User: What surface of this DUF4177 domain-containing protein from Rhodobacterales does the antibody Fv cover?

Target: MKQIMQIAALAALIAASSGHAAAECYADYKAKQDSPLRLHYGVMQVSACSPGQANAEVSARLQAAGWTLLNVISVFGPEGLQERKADAGPYYLRF

Starting Fv: VH: QVQLQESGPGLVKPSETLSLTCTVSGFSVSNVIWHWVRQAPGKGLEWLGVIYANGGTAYNTPFTSRLTISVDTSKNQFSLKLSSVTAADTAVYYCAREYFNTIAHWGQGTLVTVSS VL: EIVLTQSPDFQSVTPKEKVTITCRASQSVESYLHWYQQKPDQSPKLLIKHATQLVSGIPSRFSGSGSGTDFTLTINSLEAEDAATYYCQQNWSAPVTFGQGTKLEIK

Folding the sequences together gives this model.
């Protein structure tokens, strides 16, 4: 876990020094809890910028917080944060 | 430009299965949350159910035994089957896309009449 | 199931007047309450999301307020094209439910 974060931070530094900024990646998603059925829409910073790889990361982090991932909706950069902030509400960058 | 188009038979006999397809243009059906909503003539909107990208579904309580919502990614379509229909199932049926956290994009609707 | 009750069922209004429509939820939906407009023979159109947030492209004469169980849609200066049926909708808890609708007619 710490080593993965350190590798991601180093990759970001290398990309910036070569004249390409490393992309910060975020995913929006839908999740549920049962009994009663509750749904939420949220936004989460992810280390993988591909939807398939982000799916596993988002699912694991949600499960640790007692939520079941229904789907990752999209993966996007920081430019997509503001338009999603209100819809995510209490689940904006929460997990 | 996102376009959703409902299609299917306009007339269905009682006790048979109502089957509708929503054809999606302008983007993929994958990784999107899809809803079906209906409106009986002169009445309000009634939510039928939803399908998530993982294939999970949730159906409104009166329909749990009769309703199936599914996605066909090869045809870029999603569909509704409602079995054992009666005259009470006569309605305009809408397919709709959830965008962020709301049902934001709707098809034009298709009228299905249940009559012998 | 969360029941949404709108008031009034019908309202006949004059252009330029202020119109208010209320929606009461049978239990708290926090701010997961949305408003739709439906003109005759048309699909519903999302106007307000999360109680208060105007959807892009919707005229600023529309606004929403409230949280919990009591919500209001306001049209501050009614225009003729606003003649339609208006629905509130909640997605706080499944099943998703709509209010019964409020029909606005032009005098």
């Amino acid at each position: 876990m710490k080593q993965i974060m350190q590798i991601a931070a180093l990759a970001a530094l290398i990309a910036a020094s070569s004249g390409h900024a490393a992309a910060e990646c975020y995913a929006d998603y839908k999740a549920k809890q049962d009994s009663p059925l509750r749904l939420h829409y949220g936004v989460m910073q992810v280390s993988a910028c591909s939807p398939g790889q982000a799916n596993a990361e988002v699912s694991a982090r949600l499960q640790a917080a007692g939520w079941t991932l229904l789907n990752v909706i999209s993966v996007f950069g920081p430019e997509g944060l503001q338009e999603r902030k209100a819809d995510a509400g209490p689940y904006y960058l929460r997990f | 430009q996102v376009q959703l188009q409902e299609s299917g038979p306009g007339l269905v006999k009682p006790s048979e299965t109502l089957s509708l397809t929503c054809t999606v243009s302008g983007f993929s059906v994958s990784n999107v949350i899809w809803h079906w909503v209906r409106q009986a003539p002169g009445k309000g909107l009634e939510w039928l159910g939803v399908i998530y990208a993982n294939g999970g579904t949730a159906y409104n309580t009166p329909f749990t035994s009769r309703l199936t919502i599914s996605v066909d990614t090869s045809k870029n379509q999603f569909s509704l089957k409602l079995s054992s229909v009666t005259a009470a199932d006569t309605a305009v049926y809408y397919c709709a896309r959830e965008y962020f956290n709301t049902i934001a994009h709707w098809g034009q609707g298709t009228l299905v009449t249940v009559s012998s | 199931e969360i029941v949404l009750t709108q008031s009034p069922d019908f309202q006949s209004v004059t252009p330029k007047e202020k119109v208010t429509i209320t929606c009461r939820a049978s239990q708290s939906v926090e701010s997961y309450l949305h408003w739709y407009q439906q003109k005759p023979d048309q699909s519903p159109k999302l106007l307000i999301k999360h109680a208060t947030q105007l959807v892009s492209g919707i005229p600023s004469r529309f606004s929403g307020s409230g949280s919990g169980t009591d919500f209001t849609l306001t049209i501050n200066s009614l225009e003729a094209e606003d003649a339609a049926t208006y629905y509130c909708q909640q997605n706080w808890s499944a099943p998703v439910t709509f209010g019964q609708g409020t029909k606005l007619e032009i005098k």

Model: It covers a group of strands bearing hydrophobic and charged side chains, with an adjoining loop and a charged helical patch. All structures and binding changes here are computational predictions, not observations. H: and L: mark heavy- and light-chain residues, target residues have no prefix, and numbering is sequential along each chain. Each variant is built on and compared with the reference, the best design so far.

User: How does H:N31S + H:N101H fare?

Model: It ranks worse. In the reference, H:N31 grazes I73, while H:N101 in CDR-H3 rests against Y41 and D87. The variant has no reliable pose, and neither change can be blamed individually.

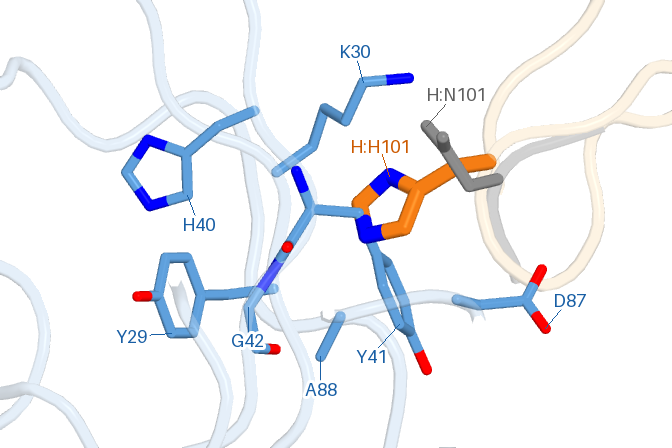
H:N101H overlaid on the reference pose near Y41 and D87, with the old side chain gray, the new one orange and target residues blue. Here and below, any dashes link polar atoms that lie close in one sampled model; only those that persist from model to model count as bonds in the text.

User: What about L:K49R?

Model: It is computed to be unfavorable. This framework lysine forms a salt bridge with D87. Arginine keeps the charge, so shape may matter, but its placement is uncertain.

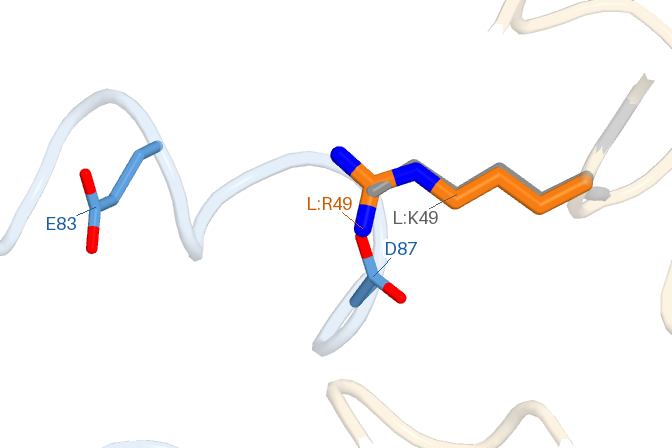
L:K49R overlaid on the reference pose near E83 and D87.

User: And H:F100H?

Model: A weaker binder is expected. The CDR-H3 phenylalanine lies against Y41, E83, R84 and D87. A smaller, more polar ring may fill that space less well, though there is no dependable pose to check.

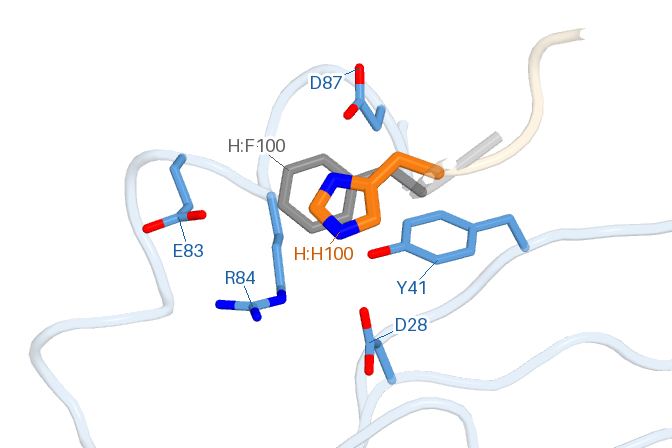
H:F100H beside Y41, E83, R84 and D87.

User: What does H:F100Y + L:H50R do?

Model: It ranks worse. Both original residues touch D87, L:H50 from CDR-L2. The pair adds a hydroxyl and a long cationic side chain, but an uncertain pose leaves the cause open.

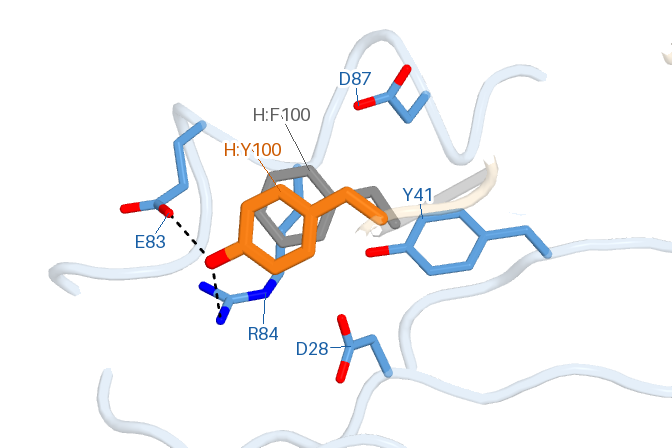
H:F100Y near Y41, E83 and D87.

User: How about H:F100R?

Model: This ranks better and becomes the reference. Arginine still lies against Y41, E83 and R84, and adds salt bridges to E83 and D87 and a hydrogen bond to the E83 backbone. These plausibly outweigh the nearby positive charge of R84 and the loss of L:K49's packing against D87.

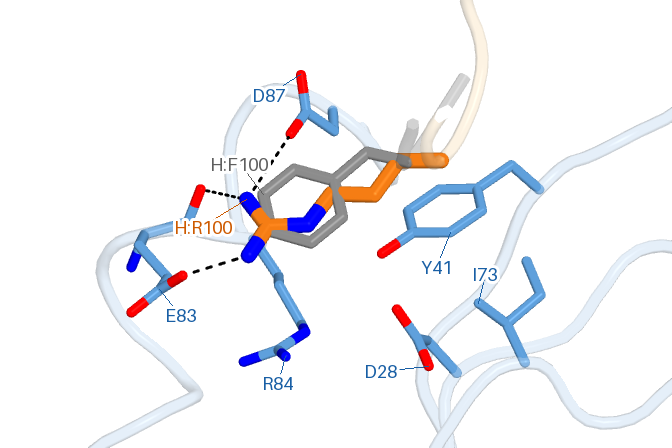
H:F100R among Y41, E83, R84 and D87.

User: What happens with H:V32Q?

Model: It ranks about the same and is not kept. Neither residue at this CDR-H1 position holds a steady target contact. Elsewhere, L:W92 gains a backbone hydrogen bond with L39, without evident benefit.

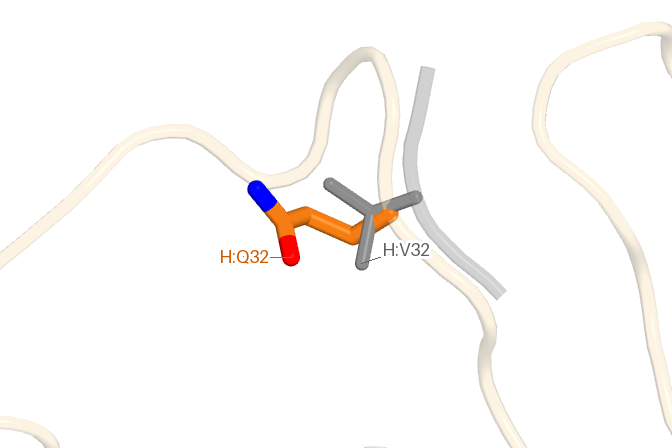
H:V32Q, with no target residue close enough to draw.

User: And H:R100H + L:W92F?

Model: The pair is computed to be unfavorable. Histidine, mostly neutral, is unlikely to keep arginine's salt bridges, while the replaced CDR-L3 tryptophan only brushes R38 and L39. No trustworthy pose emerges, and the two effects cannot be separated.

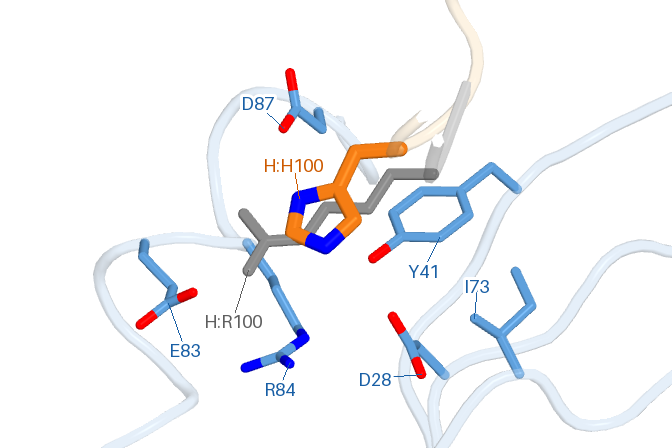
H:R100H near Y41, E83 and D87.

User: What about H:Y52R?

Model: It ranks far worse. The CDR-H2 tyrosine sits against L70, and a charged group probably suits that hydrophobic neighbor poorly. The variant cannot be placed with confidence.

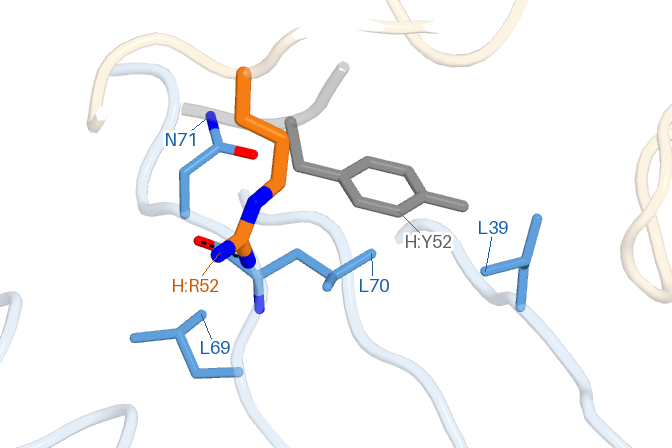
H:Y52R beside L69, L70 and N71.

User: And H:Y52I?

Model: The ranking is essentially unchanged, so tyrosine stays. Isoleucine also touches L70, although packing of H:I33 against N71 and H:N54 against L70 is lost. Hydrophobic contact seems to matter more here than an aromatic ring.

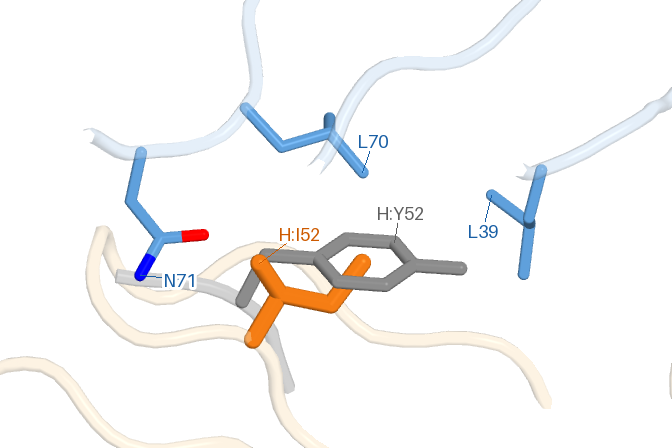
H:Y52I beside L39, L70 and N71.

User: How does H:V32Q + L:W92I compare?

Model: It is expected to be a much stronger binder, and both changes carry forward. L:I92 settles against R38, which tryptophan only skimmed, and forms a backbone hydrogen bond with L39. H:Q32 just reaches N71. In CDR-H2, new hydrogen bonds link the H:A53 backbone to N71, and H:N54 to the backbones of L69 and L70.

Since H:V32Q alone is neutral, the gain appears to need L:W92I, alone or in combination. The smaller side chain may let the Fv seat better along the strands.

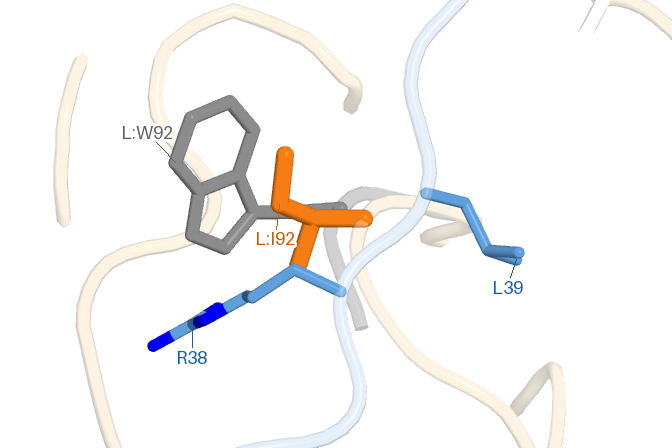
L:W92I next to R38 and L39.

User: What does H:A58F do?

Model: It ranks far better and becomes the reference. Alanine at this CDR-H2 position has no lasting target contact, whereas phenylalanine reaches L37 in the loop, plausibly burying hydrophobic surface. The H:N31 backbone also gains a hydrogen bond to N71, and H:I33 meets I73.

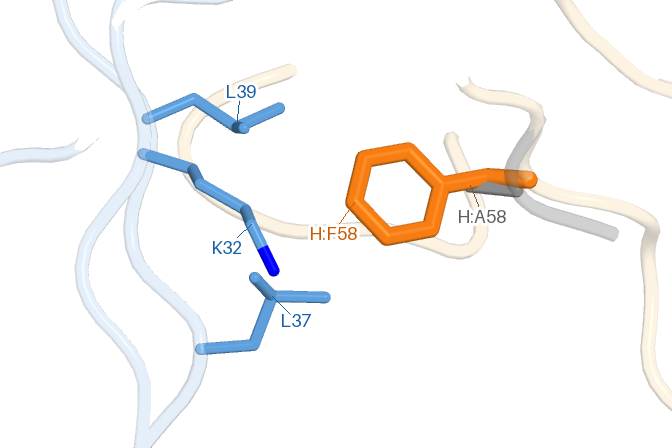
H:A58F near K32, L37 and L39.

User: What about H:R100H alone on this reference?

Model: It ranks about level, and arginine stays. Histidine gives up the salt bridges, the E83 backbone bond and the Y41 contact, but touches E83, R84 and D87 and hydrogen-bonds to D87. That bond, or firmer support elsewhere, may explain why histidine is tolerated here although earlier variants carrying it rank worse.

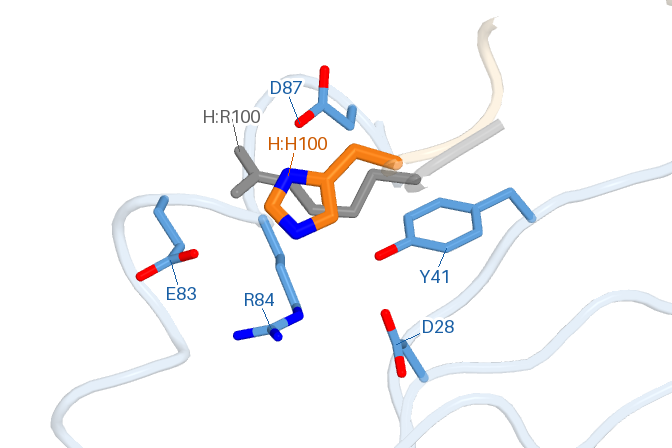
H:R100H beside E83, R84 and D87.

User: And H:E98D + L:Y32M?

Model: A weaker binder is predicted. In CDR-H3, aspartate preserves glutamate's salt bridge to K30. In CDR-L1, methionine only grazes L39, losing tyrosine's contact with H40 and hydrogen bond to the Y41 backbone. H:Y52 gains contact with K30, but H:R100 loses its D87 salt bridge. Either change could contribute.

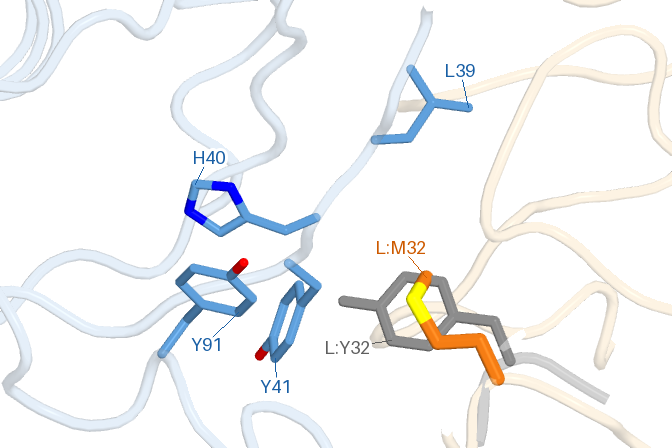
L:Y32M near L39, H40 and Y41.

User: How does L:Q53T fare?

Model: It is computed to be roughly neutral and is not adopted. The CDR-L2 glutamine touches A86 and hydrogen-bonds to its backbone, while the shorter threonine hardly reaches it. That bond appears dispensable.

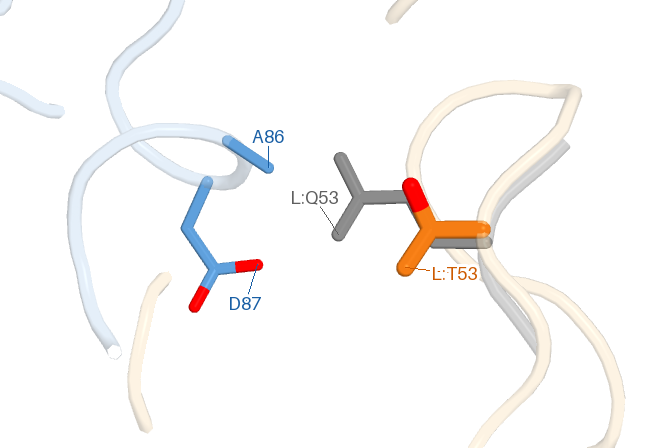
L:Q53T beside A86 and D87.

User: What about H:F58D + L:Y32F?

Model: This variant ranks far worse. H:D58 trades the L37 contact for a salt bridge with K32. L:F32, lacking the hydroxyl, loses the Y41 backbone bond and touches P90 instead of H40. The bonds from H:N31 and H:A53 to N71 also disappear, as does H:I33's contact with I73. The new salt bridge apparently cannot offset these losses, though each change's share is unknown.

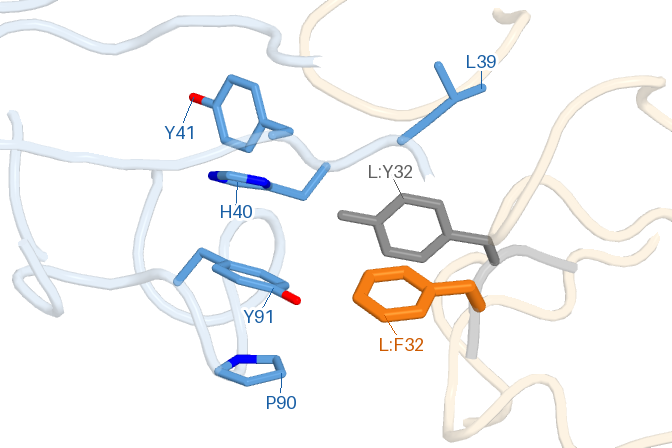
L:Y32F near H40, Y41 and P90.

User: And H:Q32F + H:R100Q?

Model: It is computed to be strongly unfavorable. H:F32 makes fuller contact with I73 and L:A94 meets L37, but uncharged H:Q100 keeps only Y41 and lets go of the helix. Hydrogen bonds from H:N31 to N71, L:Y32 to Y41 and L:Q53 to A86 vanish too. Losing the helix contacts is a plausible cause, but the bulkier H:F32 may also disturb the fit.

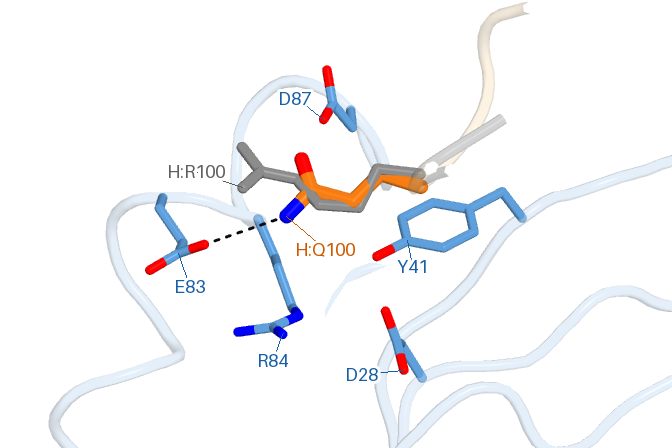
H:R100Q near Y41, E83, R84 and D87.

User: Which design is best overall?

Model: The one carrying H:V32Q + H:A58F + H:F100R + L:W92I. It ranks far better than the start, and its interface is predicted with confidence.

Final Fv: VH: QVQLQESGPGLVKPSETLSLTCTVSGFSVSNQIWHWVRQAPGKGLEWLGVIYANGGTFYNTPFTSRLTISVDTSKNQFSLKLSSVTAADTAVYYCAREYRNTIAHWGQGTLVTVSS VL: EIVLTQSPDFQSVTPKEKVTITCRASQSVESYLHWYQQKPDQSPKLLIKHATQLVSGIPSRFSGSGSGTDFTLTINSLEAEDAATYYCQQNISAPVTFGQGTKLEIK

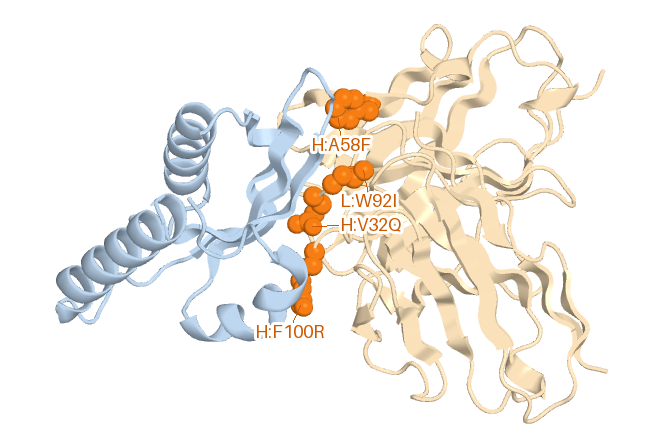
The whole final complex, with the target pale blue, the binder pale orange and side chains that differ from the start as orange spheres.

User: What does this target want from a binder?

Model: Along the loop and strands, the predictions favor hydrophobic side chains: H:F58 on L37, tyrosine or isoleucine at H:52 on L70, and the compact L:I92 beside R38, seen only together with H:Q32. Hydrogen bonds involving the backbone surround them, tying CDR-H1 and CDR-H2 to L69 through N71, L:I92 to L39 and L:Y32 to Y41.

At the helix, they favor H:R100, whose positive charge meets E83 and D87, although histidine does about as well in the final setting. L:K49 also pairs with D87, and H:E98 with K30 on the strands, while L:53 tolerates a shorter side chain.

They disfavor arginine at H:52 or L:49. On the less certain evidence of paired changes, they also argue against aspartate at H:58, glutamine at H:100 and replacing L:Y32 with a side chain that lacks its hydroxyl.